# Shaping a Minibinder for Sugar Fermentation Stimulation Protein B

The site on sugar fermentation stimulation protein B is polar and rich in lysine and arginine. Such groups are well solvated by water, so a binder that covers them must offer something in return. Here an 82-residue minibinder meets that problem through side-chain swaps, each step being compared with the best design so far, the current lead. Structures and outcomes alike come from computed predictions of the interface, not from measurement.

Target sequence: MSKVEATQTDWCRIDIVAALHKRGYSIRELSIQAGLKPDTLKNVLSRAYPKAERIIADAIGVDPAQIWPSRYAKQKDTH

Starting binder: SLYYYYDDYDYEIKEIDGIRYVSIEIAPNVFLPVTIDLTNVPEVPGAKAKSRRGGIVVIVEYDDDQWHIVEVRRATPEDEQQ

Structure prediction before any mutation:
């Protein structure tokens, strides 16, 4: 009961951006603060990029698997 | 701030037959396809390539075993000399 079955619904772009904004970040600013070029973190909105996923998830304060379950759902692949 | 239009700048990356295409939203529902020519760029960490179309510059960088878009901006006069 304490474990939730995997829900394969990734956060949409709007929710990710809003979560960052609520914490005072823009994706561009966060990219620069991480020492990256300005648009580097935006790649995660379109495709898997584990480095960028970690940075964004840390800024929001959650695990990347909560934002992108489809990208991290391998632990449930059991036969 | 209330308006984060740059952060809402949308783009899609597609790959057809090993050629990467970037479809960049330059206005609501208006997309500009930019091809990224990687033919002569070695895939080593930190490698960069630049593509320009329609007054937009796209810069990609190789990292984590893949190419990432790292900068999308308006072309400057200096860019148009390339």
């Amino acid at each position: 009961m304490s474990k939730v079955e995997a829900t394969q619904t990734d956060w949409c772009r709007i929710d990710i951006v809003a979560a960052l904004h609520k914490r005072g970040y823009s994706i561009r600013e966060l990219s620069i603060q991480a020492g990256l070029k300005p648009d580097t973190l935006k790649n995660v909105l379109s495709r898997a990029y584990p480095k960028a996923e970690r940075i964004i998830a840390d800024a929001i304060g959650v695990d990347p698997a909560q934002i992108w379950p489809s990208r991290y759902a391998k632990q449930k692949d059991t036969h | 701030s209330l308006y984060y239009y740059y952060d809402d700048y949308d783009y899609e990356i597609k790959e057809i037959d090993g050629i990467r295409y970037v479809s960049i939203e330059i206005a609501p529902n208006v997309f500009l396809p930019v091809t990224i020519d990687l033919t002569n760029v070695p895939e080593v960490p930190g490698a960069k390539a630049k593509s320009r179309r329609g007054g937009i510059v796209v810069i990609v960088e190789y990292d984590d075993d893949q190419w990432h878009i790292v900068e999308v901006r308006r072309a400057t006069p200096e860019d148009e000399q390339q």

## Step 1: D7G

With D7G, the modelled complex seems more loosely bound. Binder Asp7 sits in a loop and only grazes target Arg28 and Lys42, and the variant cannot be placed reliably. Glycine may cost some charge attraction or make the loop too flexible. The starting design remains the current lead.

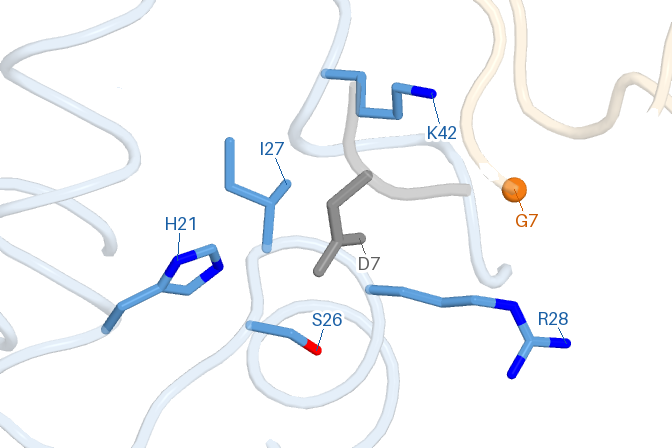
D7G is overlaid on the earlier pose near target Arg28 and Lys42, with the old side chain gray, the new residue orange and target residues blue. In every panel, a dashed line is a polar contact in that particular model; some don't hold up in repeat predictions, and the text doesn't count them.

## Step 2: Y11R and E61R

After Y11R and E61R, binding of the target is predicted to deteriorate. Binder Tyr11, in strand 1, rests against target Lys42 and makes a backbone hydrogen bond to Ser46, while binder Glu61, in strand 5, brushes target Lys37. The variant's placement is uncertain, but adding positive charge beside lysines plausibly causes repulsion. Neither swap is kept.

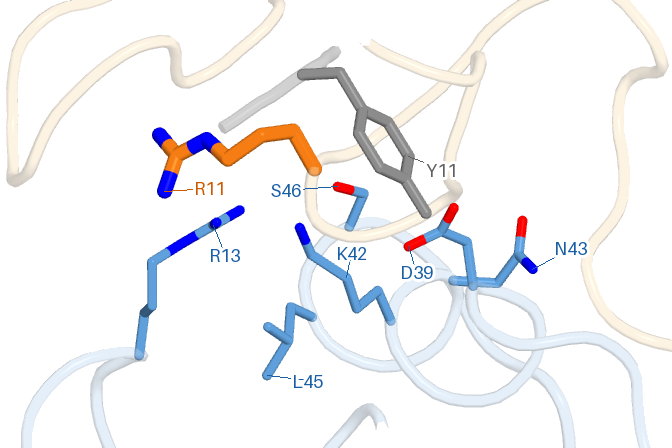
Y11R is overlaid on the earlier pose near target Lys42, Asn43 and Ser46.

## Step 3: D10H

The predicted interaction of the D10H variant loses much strength against the current lead. Binder Asp10, a loop residue, lies against target Arg13 in a salt bridge. No dependable pose emerges for the variant, though a mostly neutral histidine is unlikely to replace that pairing. Asp10 stays.

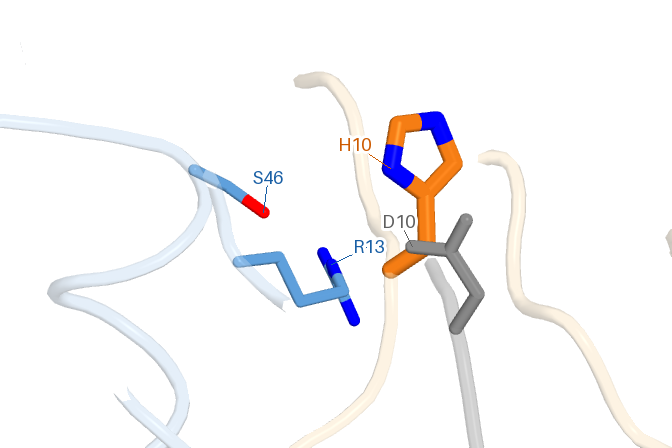
D10H is overlaid on the earlier pose beside target Arg13 and Ser46.

## Step 4: D63L and E71R

Adding D63L and E71R should make binding far weaker. Binder Asp63, in strand 5, hydrogen-bonds to target Tyr49 and forms a salt bridge with Lys51; leucine can do neither. Binder Glu71, in strand 6, skims target Lys37 and Asp39, and arginine reverses its charge. Either swap could be responsible, and the new geometry is unresolved. Both are dropped.

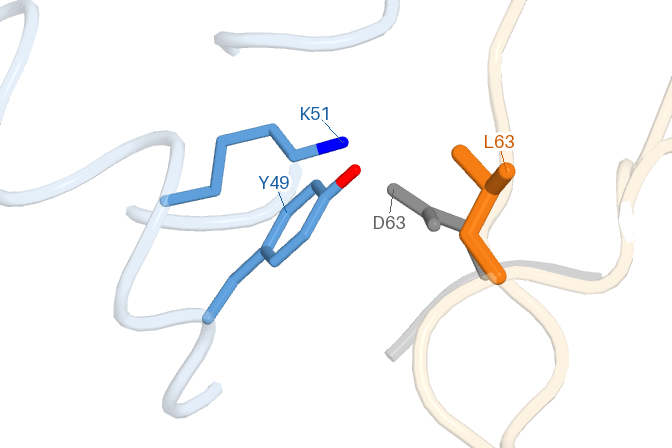
D63L is overlaid on the earlier pose beside target Tyr49 and Lys51.

## Step 5: R20G and D63F

Given R20G and D63F, the variant is expected to fall far short of the current lead, and it has no trustworthy pose. Removing binder Arg20 from strand 2 could ease repulsion from nearby target Arg47. However, glycine tends to destabilize strands, and phenylalanine gives up the polar contacts of binder Asp63. The pair is discarded.

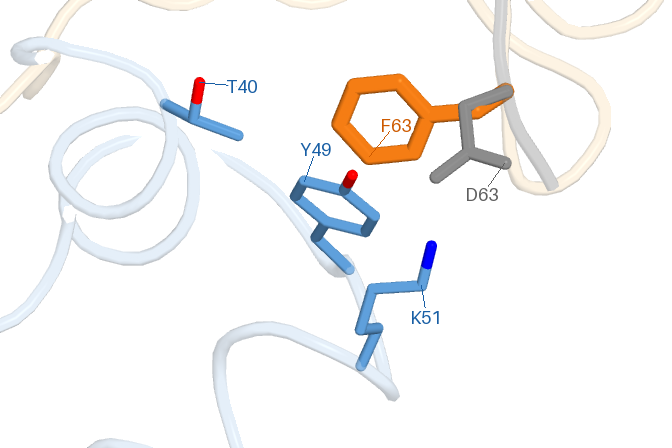
D63F is overlaid on the earlier pose near target Thr40, Tyr49 and Lys51.

## Step 6: Q66W

With Q66W, the computed complex looks less tightly held. Binder Gln66, in strand 6, hydrogen-bonds to target Arg47 and the backbone of Ala48. The variant's contacts are uncertain, but a bulky indole may be unable to reproduce this bonding. Gln66 is retained.

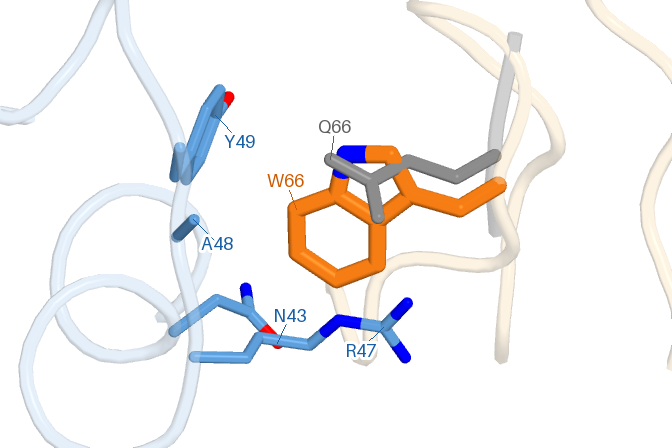
Q66W is shown with target Asn43, Arg47, Ala48 and Tyr49.

## Step 7: V72A

Predicted binding after V72A remains comparable. Binder residue 72, in strand 6, makes a backbone hydrogen bond to target Asp39 as either valine or alanine, which suggests that the extra methyl groups contribute little. The current lead keeps Val72.

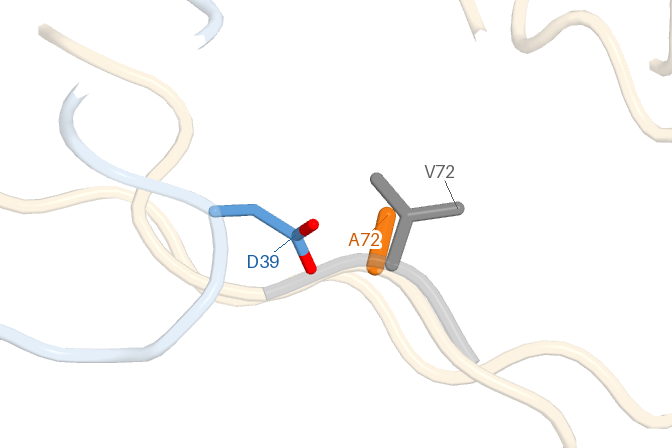
V72A is shown beside target Asp39.

## Step 8: Y11F and H68E

The variant carrying Y11F and H68E makes a weaker modelled interaction than the current lead, with no settled pose. Binder Tyr11 loses only its hydroxyl, whereas binder His68, in strand 6, trades a ring lying against target Tyr49 for a carboxylate. Lost ring packing is a reasonable guess, although the swaps cannot be separated. Neither goes forward.

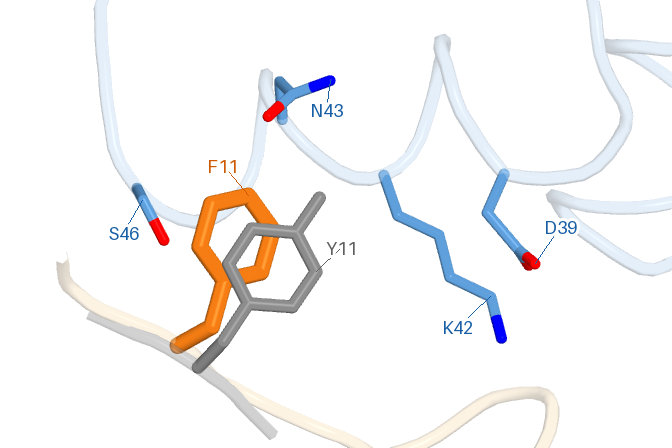
Y11F is shown with target Asp39, Lys42, Asn43 and Ser46.

## Step 9: V70I

Introducing V70I should weaken binding. Binder Val70, in strand 6, nestles against target Lys37 and Thr40 while its backbone hydrogen-bonds to that of Asp39. Backbone pairing demands a close approach, so an extra carbon may crowd the fit, though the variant's pose is too doubtful to confirm this. Val70 stays.

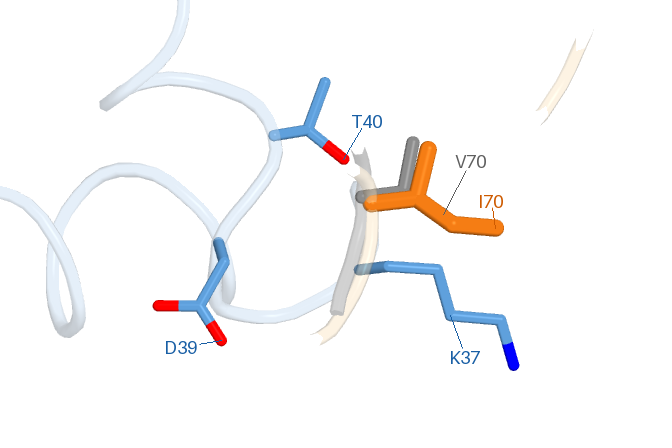
V70I is shown with target Lys37, Asp39 and Thr40.

## Step 10: Y6Q

Given Y6Q, the variant is expected to surpass the current lead in binding the target. Binder Tyr6, in a loop, makes only glancing contact with target Arg28 and Lys42, whereas Gln6 gains a backbone hydrogen bond to that lysine. The slimmer side chain perhaps lets the loop settle closer. This variant becomes the current lead.

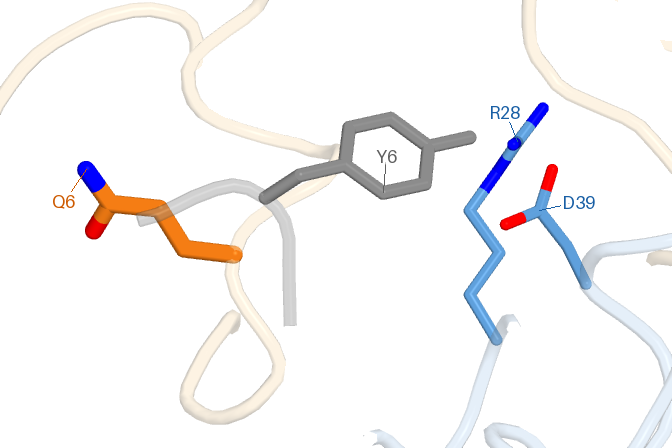
Y6Q is shown with target Arg28 and Asp39.

## Step 11: H68F

With H68F, the predicted complex seems more tightly bound. In the current lead, binder His68 lies against target Asn43 and Tyr49; Phe68 keeps these neighbors and also reaches Arg47. A larger, nonpolar ring probably covers this patch better and sheds water more easily. Phe68 joins Gln6 in the current lead.

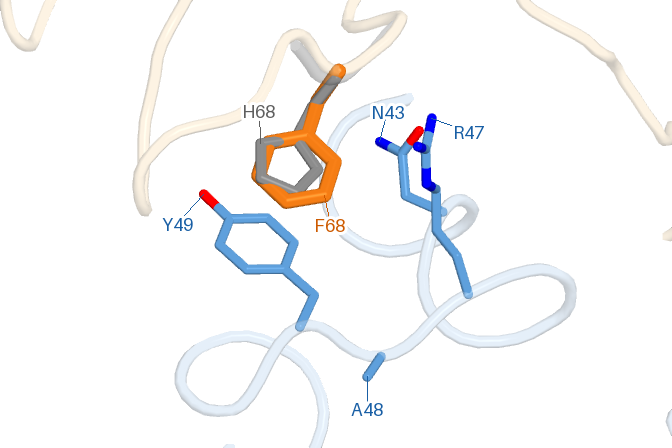
H68F is shown with target Asn43, Arg47, Ala48 and Tyr49.

## Step 12: D7N and Y11W

After D7N and Y11W, computed binding improves. In the current lead, binder Asp7 now touches target Val17 and hydrogen-bonds to His21, while binder Tyr11 leans on and hydrogen-bonds to target Asn43. Afterward, Asn7 has no consistent partner and Trp11 only grazes target Arg47. Binder Tyr9 also loses its contacts with target Arg13 and Lys42. These changes do not explain the gain, but both swaps are carried forward.

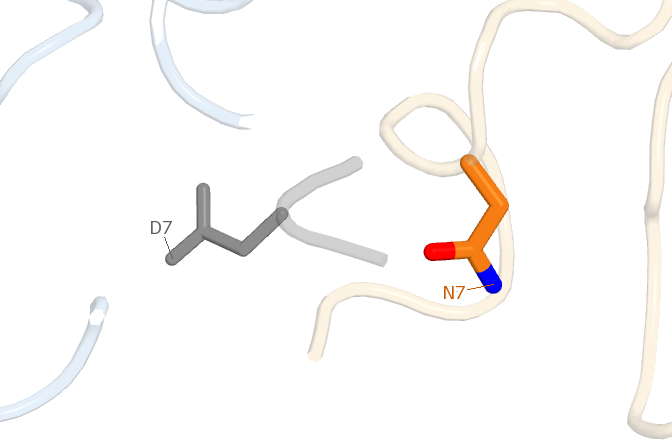
D7N is shown with the old binder overlaid on the new pose and no target residue near enough to draw.

## Step 13: Q6Y and I69V

The modelled interaction of the variant with Q6Y and I69V loses a great deal of strength. Binder Gln6 lightly touches target Lys42, whereas Tyr6 finds no lasting contact. Binder residue 69, in strand 6, keeps its backbone hydrogen bond to target Asn43.

The pose shifts: binder Trp67 gains a backbone hydrogen bond to target Arg47, but binder Asp63 and Asp64 lose their hold on target Tyr49. Step 10 casts suspicion on the restored tyrosine without proving it responsible here. The current lead is unchanged.

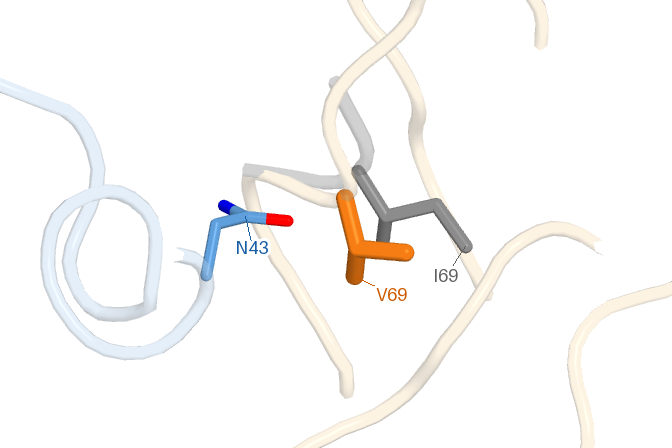
I69V is shown beside target Asn43.

## Step 14: Q66Y and F68R

Adding Q66Y and F68R should make binding much weaker. Binder Gln66 now only skims target Arg47 and Ala48, while binder Phe68 covers target Asn43, Arg47 and Tyr49. The variant cannot be positioned with confidence, but replacing that ring with a positive charge near an arginine is plausibly costly, as may be the bulk of Tyr66. Both swaps are dropped.

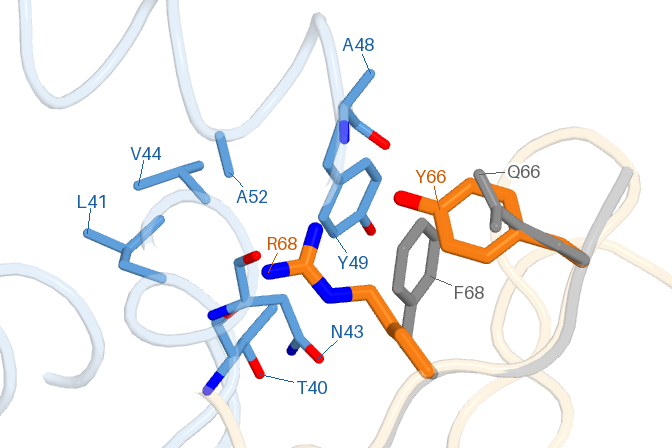
F68R and Q66Y are overlaid on the earlier pose near target Asn43, Ala48 and Tyr49.

## Step 15: V44E and I69V

Given V44E and I69V, the variant is expected to bind better than the current lead. Binder residue 44, in a loop, has no stable target contact in either form, and binder Val69 preserves the backbone hydrogen bond to target Asn43. Elsewhere, binder Tyr9 settles against target Asp39 and Lys42, hydrogen-bonding to the aspartate.

The benefit may be indirect, through attraction to a basic target or repacking within the binder. Both swaps enter the current lead, and Val69 now looks less likely to explain step 13.

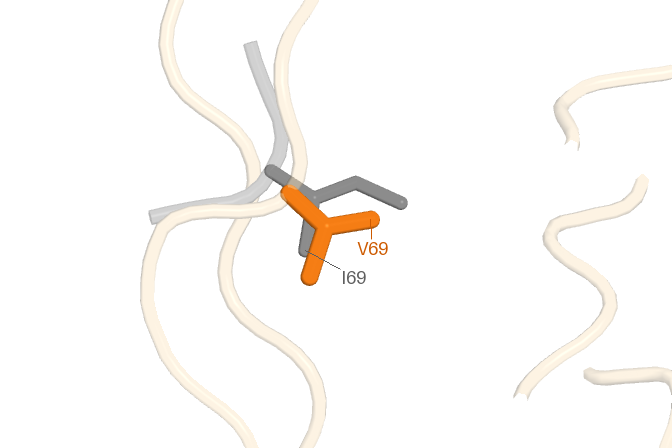
I69V is shown with no target residue near enough to draw.

## Step 16: W11F and F68P

With W11F and F68P, the modelled complex seems far more loosely bound, and it adopts a different pose. In the current lead, binder Trp11 lies across target Asn43 and Arg47, with a hydrogen bond to the former and a backbone hydrogen bond to the latter; Phe11 rests on target Lys42 instead. Pro68 reduces the broad packing of Phe68 to a light touch on target Asn43 and may distort strand 6. Neither swap is tested alone, and neither is kept.

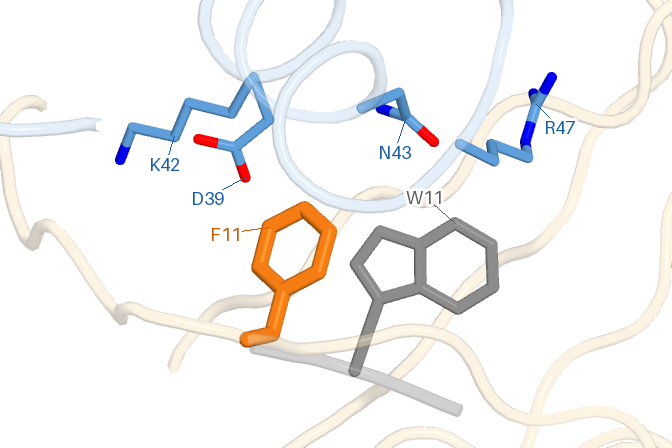
W11F is shown with target Asp39, Lys42, Asn43 and Arg47.

## What the target asks of a binder

The best design is that of step 15. It carries Y6Q, D7N, Y11W, V44E, H68F and I69V, and is predicted to bind far better than the start, through a confidently modelled interface.

Final binder: SLYYYQNDYDWEIKEIDGIRYVSIEIAPNVFLPVTIDLTNVPEEPGAKAKSRRGGIVVIVEYDDDQWFVVEVRRATPEDEQQ

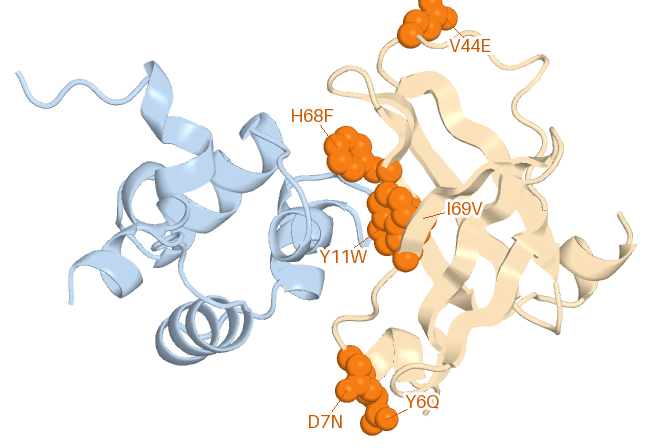
The final complex shows the target in pale blue, the binder in pale orange and the side chains that differ from the start as orange spheres.

The predictions favor carboxylates facing the target's basic residues: binder Asp8 and Asp10 pair with target Arg13, binder Asp63 with target Lys51, and binder Glu71 with target Lys37. They also favor a close approach by strand 6, where binder residues 69, 70 and 72 make backbone hydrogen bonds to target Asn43 or Asp39. Valine is preferred to isoleucine at binder position 70, while position 72 tolerates alanine.

Aromatic rings suit the patch formed by target Asn43, Arg47 and Tyr49. Binder Phe68 has the support of a single swap, whereas Trp11 is supported by its final contacts and by paired swaps. Nearby, binder Tyr9 covers target Asp39 and Lys42. Rings are not favored everywhere, however, since glutamine fares better than the aromatics tried at binder positions 6 and 66.

The predictions argue against removing binder Asp10 or placing glycine at position 7. With less certainty, because the swaps come in pairs, they also disfavor hydrophobic replacements for binder Asp63, new arginines facing the basic surface, and a charged residue or proline at binder position 68.